# Design review: an antibody Fv against an AsnC/Lrp protein

The target was transcription regulator AsnC/Lrp ligand binding domain-containing protein.

Target sequence: MAVSAYVLIRVEADKTKSAFEGLTKLKEVKSAHTVTGPFDIILLVEGKNLHELGEVILSKIRGTEGVSRTMTCVTVEKG

Starting Fv, with heavy (HC) and light (LC) chains each numbered sequentially: VH: QVQLVQSGAEVKKPGASVKVSCKASGYTFTLFFMHWVRQAPGQGLEWMGYIYAYNDLIKYNEKFRGKATMTSDTSASTAYMELSSLRSDDTAVYYCARDLGDSHGLDYWGQGTTVTVSS VL: DIVMTQSPSTLSASVGDRVTITCKASQDIRDDLAWYQQKPGKAPKLLISDDNQLQSGVPSRFSGSGSGTEFTLTISSLQPDDFATYFCQQSDSSPFTFGQGTKLEIK

Co-folded model of the target and the binder:
Amino acid sequence: MAVSAYVLIRVEADKTKSAFEGLTKLKEVKSAHTVTGPFDIILLVEGKNLHELGEVILSKIRGTEGVSRTMTCVTVEKG
Amino acid sequence: QVQLVQSGAEVKKPGASVKVSCKASGYTFTLFFMHWVRQAPGQGLEWMGYIYAYNDLIKYNEKFRGKATMTSDTSASTAYMELSSLRSDDTAVYYCARDLGDSHGLDYWGQGTTVTVSS
Amino acid sequence: DIVMTQSPSTLSASVGDRVTITCKASQDIRDDLAWYQQKPGKAPKLLISDDNQLQSGVPSRFSGSGSGTEFTLTISSLQPDDFATYFCQQSDSSPFTFGQGTKLEIK
């Protein structure tokens, strides 16, 4: 079954625009927003399963230039 | 257990090059960043850059661009750093160290490789 | 480049003392600050990440605090094993610079 997660992104100083552009090119990113607060970008991602999320999708996100930190919130049903 | 095992000490003459290796074990090599940090004799620590083996994303401290070349071999779980055109002020201990990317901090370090450049 | 300035450069103290080492950043680095301990001839060891997150296996007498531009490492009651050199490092913005180090010596 497919899995979804919100991934909260911290970027290096002055890298928000370039990181955002790189992240939105990833097929698995379904939405992306710049935000205020302790994180700079919030992504909604979808994967086939938790393995793909943890070892493929998050690796693509972390490998995007300008991304310095990630925090992943896997969605749960109506909770 | 997580281990980073570096290649042995090197003594080189000015103008030569050296390639330091860092073999990782105990974790999935492509999930972590590998950083390189140097320490000249009696001095502090200096960040040189990192490589992310998943997609070969490399970031250099600009001070070392052109001096250092970072690569990795995912099939051998090994990161490399080559130093070119060695000078006496390249004499230092060179460390590899890993980072997950979910929190900052270099949580495991290699034992260090001493490179000595003397005429 | 963000300059990380540690103080003091050398600190003499006795077993049982409470000591504080400070690290000042040349610009706001949020909480992207780590502390390392290094003993002669050894690789550094991560003590604290993200300003105040104690690493597994590090004694609870170590703590970190601060934010923005000023950070402190505190050792509440020095033990013989704590005599070493301590470094801070920022990871807010590349290059990820270290402080110059603080050598903690036995008085």

All structures and binding effects described here were predicted, not measured.

## 1. HC 54; LC 92, 93

Leucine in place of HC Tyr54, tyrosine in place of LC Asp92 and glycine in place of LC Ser93 were predicted to diminish binding sharply. The starting design remained the reference. The variant could not be placed reliably on the target, leaving the cause unclear. Tyr54 had rested against target Ser59 and Lys60, whereas both LC residues were peripheral.

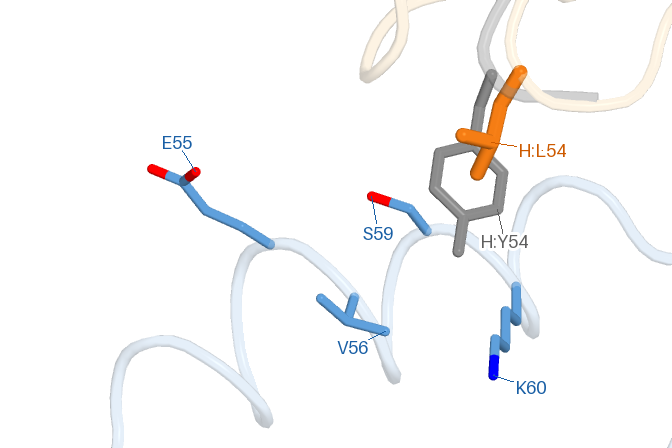
Leucine (orange) in place of HC Tyr54 (gray), with target Ser59 and Lys60 (blue). These views use one predicted model apiece and draw its polar contacts as dashes; a bond that most other predictions lack is treated as absent in the text.

## 2. HC 102; LC 92, 93, 96

This variant put glutamate in place of HC Asp102, and alanine, asparagine and tyrosine in place of LC Asp92, Ser93 and Phe96. It was expected to enhance affinity and became the reference. In CDR-H3, the longer glutamate kept the bonds to target Arg62 and Thr70 and also reached Thr72. In CDR-L3, Asn93 hydrogen-bonded to the target's Ala13 backbone, and Tyr96 to its Glu12. Any of these could have helped.

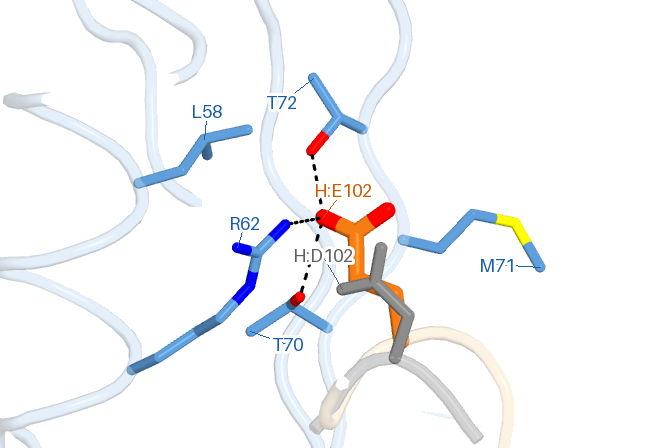
Glutamate in place of HC Asp102, with target Arg62, Thr70 and Thr72.

## 3. LC 31, 53, 91

Threonine, arginine and valine in place of LC Asp31, Gln53 and Ser91 were expected to reduce affinity and were not kept. Asp31 in CDR-L1 had formed salt bridges with target Arg10 and Arg69; threonine only grazed the latter. Losing an acid and adding a base may have been unfavorable for this basic patch, although LC Arg53 made no stable contact.

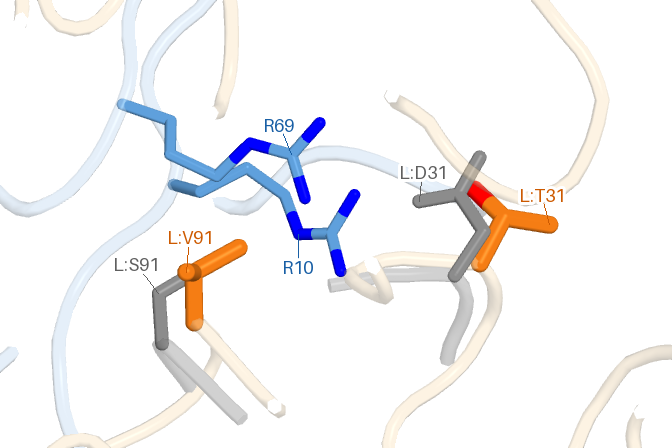
Threonine and valine in place of LC Asp31 and Ser91, with target Arg10 and Arg69.

## 4. HC 32, 52, 100; LC 29

Tyrosine, phenylalanine and asparagine in place of HC Phe32, Tyr52 and Leu100, with valine in place of LC Ile29, were predicted to boost binding, giving a new reference. Phe52 in CDR-H2 still lay against target Ser59, Arg62 and Gly63, without the hydroxyl's bonds to Ser59. HC Glu102 exchanged its side-chain hydrogen bonds for a backbone pairing with target Thr70. The other mutated residues made little or no contact, so the gain had no clear source.

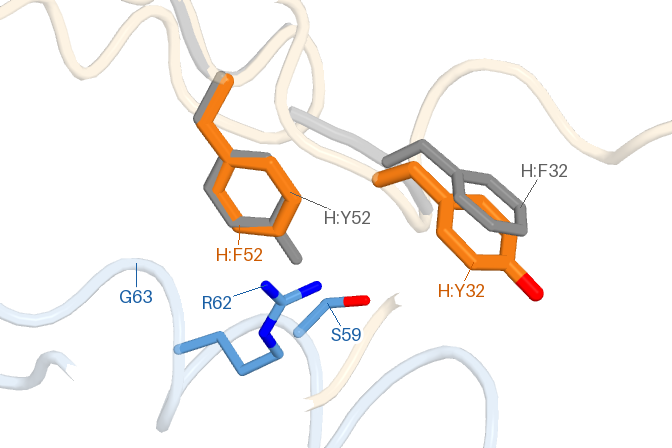
Phenylalanine and tyrosine in place of HC Tyr52 and Phe32, with target Ser59, Arg62 and Gly63.

## 5. HC 107; LC 31, 91

Leucine in place of HC Asp107 accompanied threonine and valine in place of LC Asp31 and Ser91. Expected to enhance affinity, this variant became the reference. Thr31 replaced the aspartate's salt bridges with a hydrogen bond to target Arg10, while Leu107 stayed off the target. HC Leu31 and Tyr32 settled onto target Leu58 as some other packing lapsed. The same LC pair had appeared in variant 3, suggesting that the third mutation or the changed background made the difference.

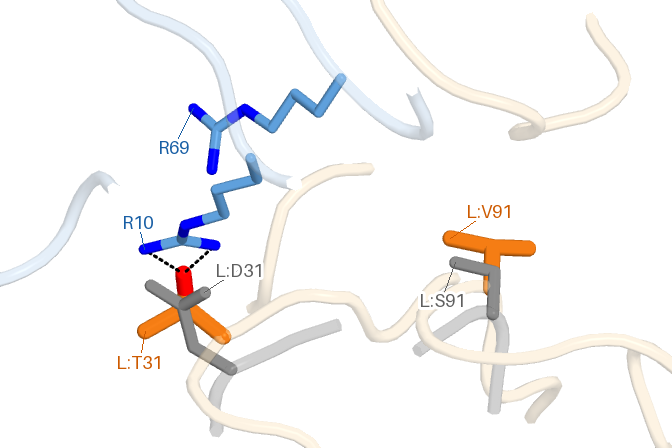
Threonine and valine in place of LC Asp31 and Ser91, with target Arg10 and Arg69.

## 6. HC 102; LC 55, 92, 96

Tyrosine in place of HC Glu102, with alanine, serine and phenylalanine in place of LC Gln55, Ala92 and Tyr96, left predicted binding about the same. The reference stood. Tyr102 preserved the backbone pairing with target Thr70, which needs no particular side chain. Phe96 lost the hydrogen bond to target Glu12 at no evident net cost.

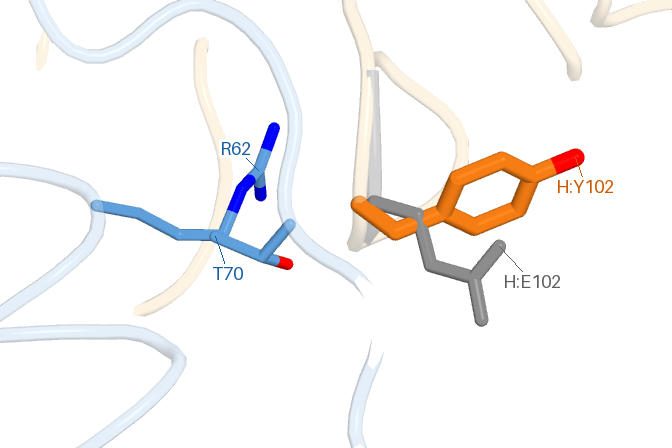
Tyrosine in place of HC Glu102, with target Arg62 and Thr70.

## 7. HC 52, 54; LC 30, 93

Arginine and phenylalanine went in place of HC Phe52 and Tyr54, and glycine and glutamine in place of LC Arg30 and Asn93. The set was expected to reduce affinity greatly and was dropped. Arg30 had lain along target Arg10, bonded to the Val11 backbone and paired with Asp40; glycine surrendered nearly all of this. Contacts with target Lys60 and Ala13 also went. New bonds from HC Arg52 to the target's helix backbone apparently could not compensate.

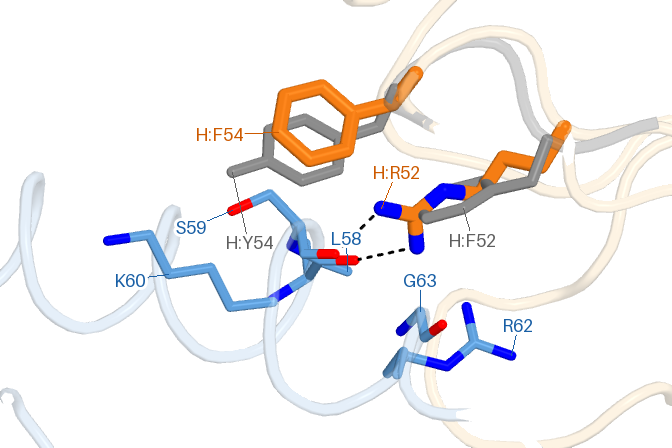
Arginine and phenylalanine in place of HC Phe52 and Tyr54, with target Leu58, Ser59 and Lys60.

## 8. HC 102; LC 53, 92, 96

With tyrosine in place of HC Glu102, and glutamate, serine and phenylalanine in place of LC Gln53, Ala92 and Tyr96, expected affinity hardly moved, and the reference was retained. The mutations shared with variant 6 behaved as before. Glu53 found no lasting partner, which may be why its charge brought no evident benefit.

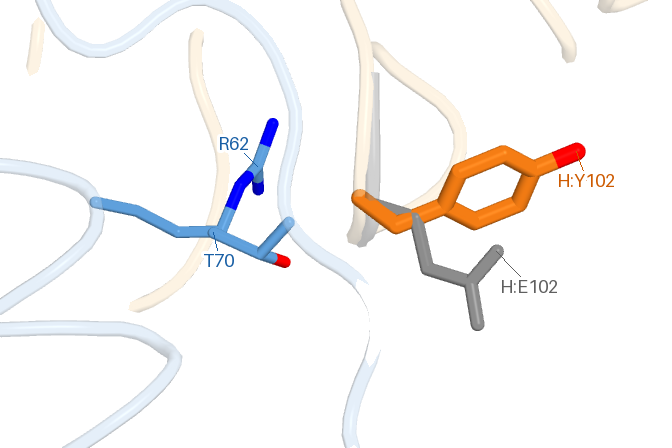
Tyrosine in place of HC Glu102, with target Arg62 and Thr70.

## 9. LC 30, 94, 96

Phenylalanine, asparagine and leucine in place of LC Arg30, Ser94 and Tyr96 were predicted to diminish binding and were discarded. Phe30 still leaned on target Arg10 but lacked the polar groups to engage Val11 and Asp40. Both CDR-L3 positions lost their hydrogen bonds to target Glu12, so either loop could have been responsible.

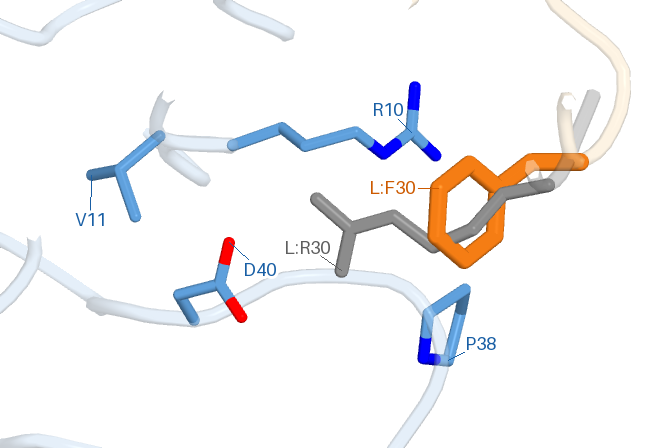
Phenylalanine in place of LC Arg30, with target Arg10, Val11 and Asp40.

## 10. HC 30, 105; LC 55

Isoleucine and alanine in place of HC Thr30 and Gly105, plus alanine in place of LC Gln55, had little predicted effect on binding and were not adopted. None of these positions steadily touched the target before or after, although LC Asp32 lost its salt bridge to target Arg69.

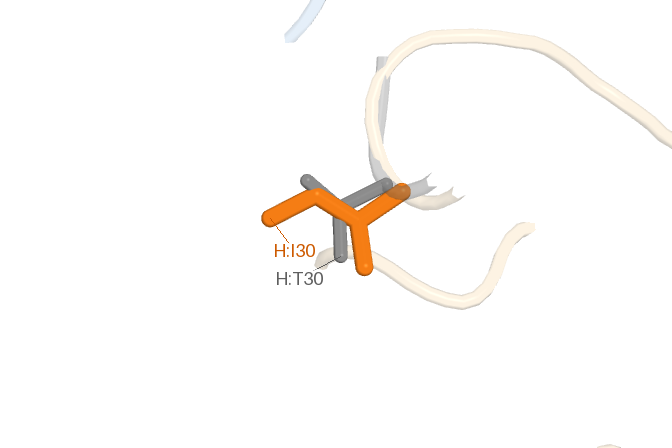
Isoleucine in place of HC Thr30, with no target residue near enough to show.

## 11. HC 33, 101, 103; LC 50

This variant carried glycine, leucine and glutamate in place of HC Phe33, Gly101 and Ser103, and glycine in place of LC Asp50. It was predicted to diminish binding severely and was set aside. The new glycines removed packing on target Arg62 and a salt bridge to target Arg69. HC Asp99 also lost its bridge to Arg62, and Leu101 took over the pairing with target Thr70, suggesting that CDR-H3 had shifted.

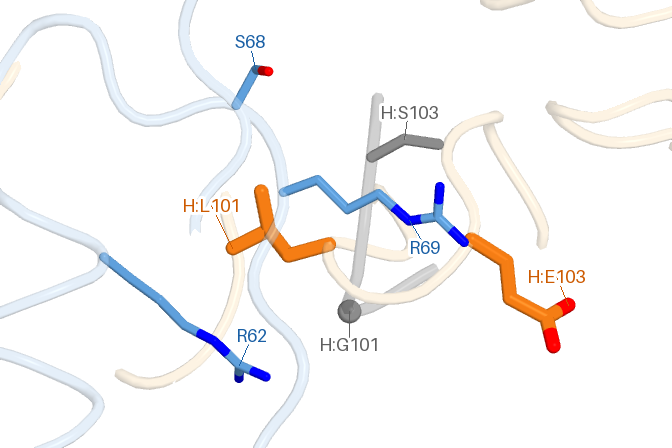
Leucine and glutamate in place of HC Gly101 and Ser103, with target Arg62 and Arg69 and the old binder overlaid on the new pose.

## 12. HC 34, 52, 102

Isoleucine, leucine and tyrosine in place of HC Met34, Phe52 and Glu102 were expected to leave affinity essentially unchanged, so the reference stayed. Leu52 only brushed target Ser59 and Gly63, but HC Leu57 gained packing on the latter, perhaps compensating. Tyr102 again held the backbone pairing, and Ile34 lay outside the interface.

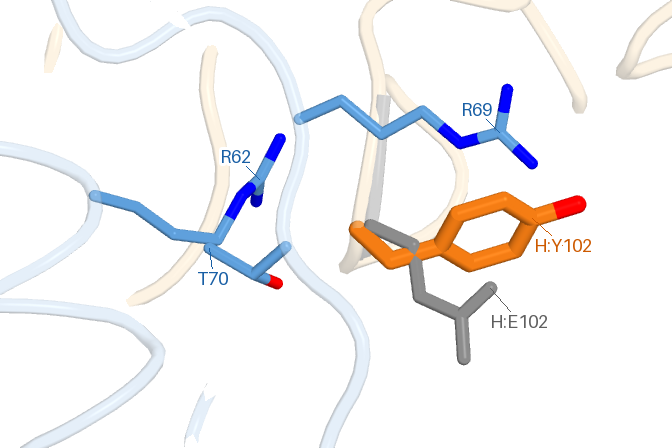
Tyrosine in place of HC Glu102, with target Arg62, Arg69 and Thr70.

## 13. HC 101; LC 31, 92, 93

Glutamate in place of HC Gly101, with valine, isoleucine and aspartate in place of LC Thr31, Ala92 and Asn93, was expected to reduce affinity greatly. None was kept. Val31 could not hydrogen-bond to target Arg10, Asp93 brought like charge near target Glu12, and contacts with target Arg69 thinned. Glu101 kept its backbone bond to target Arg62, though a side chain here may have strained the loop.

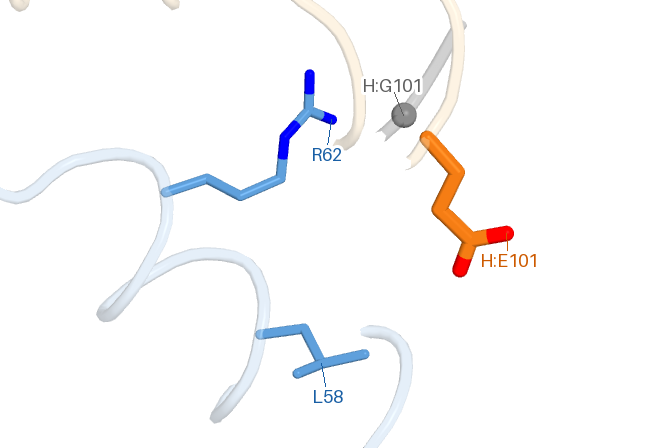
Glutamate in place of HC Gly101, with target Leu58 and Arg62.

## 14. HC 31, 54, 99; LC 94

Isoleucine, aspartate and serine in place of HC Leu31, Tyr54 and Asp99 came with glycine in place of LC Ser94. Together they were predicted to diminish binding and were rejected. Ile31 moved from target Leu58 to Glu55 and Ser59, and Asp54 lacked the ring that had covered target Ser59 and Lys60. Ser99 forfeited a salt bridge to target Arg62, and Gly94 a side-chain bond to target Glu12. These losses may have added up.

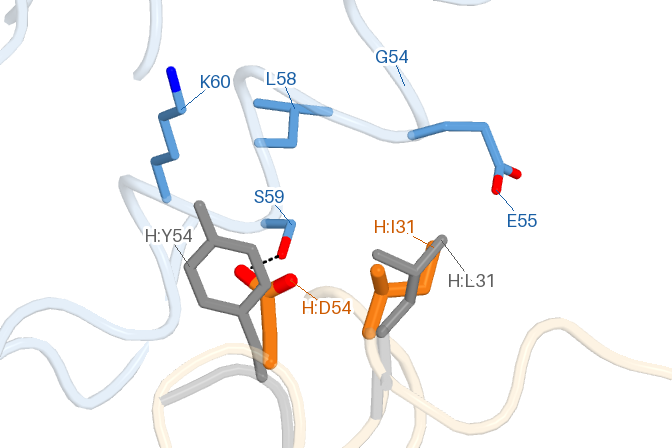
Isoleucine and aspartate in place of HC Leu31 and Tyr54, with target Glu55, Leu58, Ser59 and Lys60.

## 15. HC 102, 103; LC 31

Tryptophan and tyrosine in place of HC Glu102 and Ser103, with aspartate in place of LC Thr31, were expected to reduce affinity, and the reference held. Asp31 regained its salt bridges to target Arg10 and Arg69, but Tyr103 lost the backbone bond to target Arg62. Both new rings pressed on Arg69 while LC Asp50 stopped packing there, possibly through crowding.

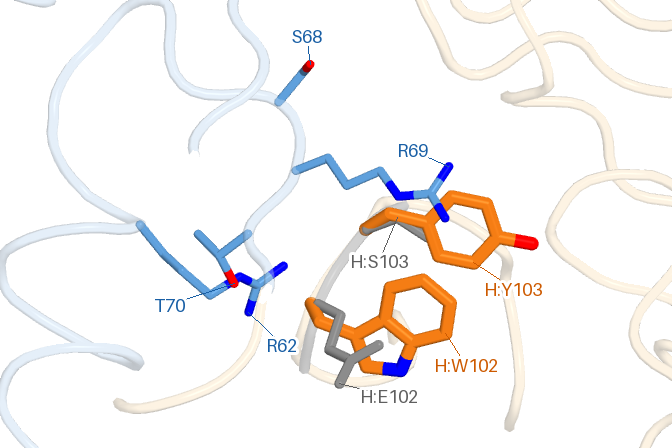
Tryptophan and tyrosine in place of HC Glu102 and Ser103, with target Arg62, Arg69 and Thr70.

## 16. HC 56, 102; LC 92, 96

Glycine and tyrosine in place of HC Asp56 and Glu102, with glycine and phenylalanine in place of LC Ala92 and Tyr96, gave similar predicted binding and were not carried forward. Both glycines fell at positions with little or no contact. Again the pairing with target Thr70 survived, and losing a bond to target Glu12 seemed tolerable.

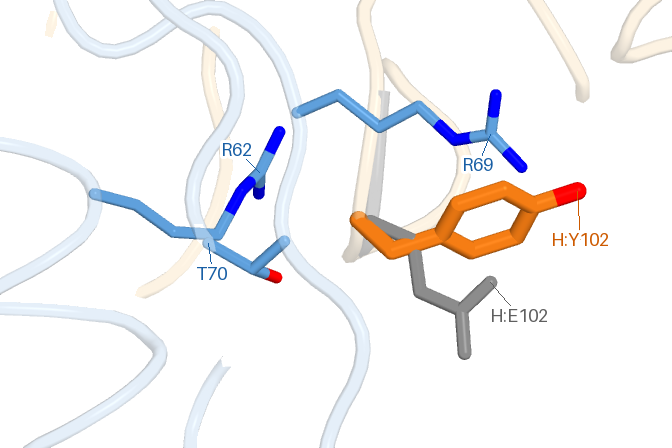
Tyrosine in place of HC Glu102, with target Arg62, Arg69 and Thr70.

## What the predictions favored

Variant 5 was the best overall, combining its mutations with those of variants 2 and 4. Together they were predicted to boost binding greatly over the start.

Final sequence: VH: QVQLVQSGAEVKKPGASVKVSCKASGYTFTLYFMHWVRQAPGQGLEWMGYIFAYNDLIKYNEKFRGKATMTSDTSASTAYMELSSLRSDDTAVYYCARDNGESHGLLYWGQGTTVTVSS VL: DIVMTQSPSTLSASVGDRVTITCKASQDVRTDLAWYQQKPGKAPKLLISDDNQLQSGVPSRFSGSGSGTEFTLTISSLQPDDFATYFCQQVANSPYTFGQGTKLEIK

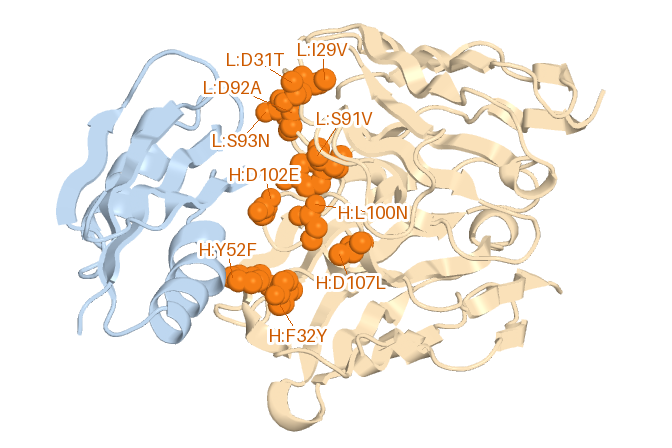
The final complex, with the target pale blue, the binder pale orange and side chains changed from the start as orange spheres.

Because mutations always came in groups, preferences at single positions remained inferences. The predictions favored acids facing the target's arginines: HC Asp99 at Arg62, LC Asp32 at Arg10 and Arg69, and LC Asp50 at Arg69. At LC 31, threonine could suffice. They also favored LC Arg30 reaching target Val11 and Asp40, and neutral hydrogen-bonding residues at LC 93 and 94 beside target Glu12 and Ala13.

Against the target helix from Leu58 to Gly63, the models preferred hydrophobic or aromatic side chains at HC 31 to 33 and 52, with tyrosine at HC 54. CDR-H3 bonded largely through its backbone, with small residues at 101 and 103 and either glutamate or tyrosine at 102. LC 92 accepted small residues, and LC 96 tyrosine or phenylalanine.

The changes to avoid, judging by predicted binding, were replacing LC Arg30 or HC Tyr54, enlarging HC 101 or 103, stripping contacts from target Arg62 and Arg69, and placing an acid beside target Glu12.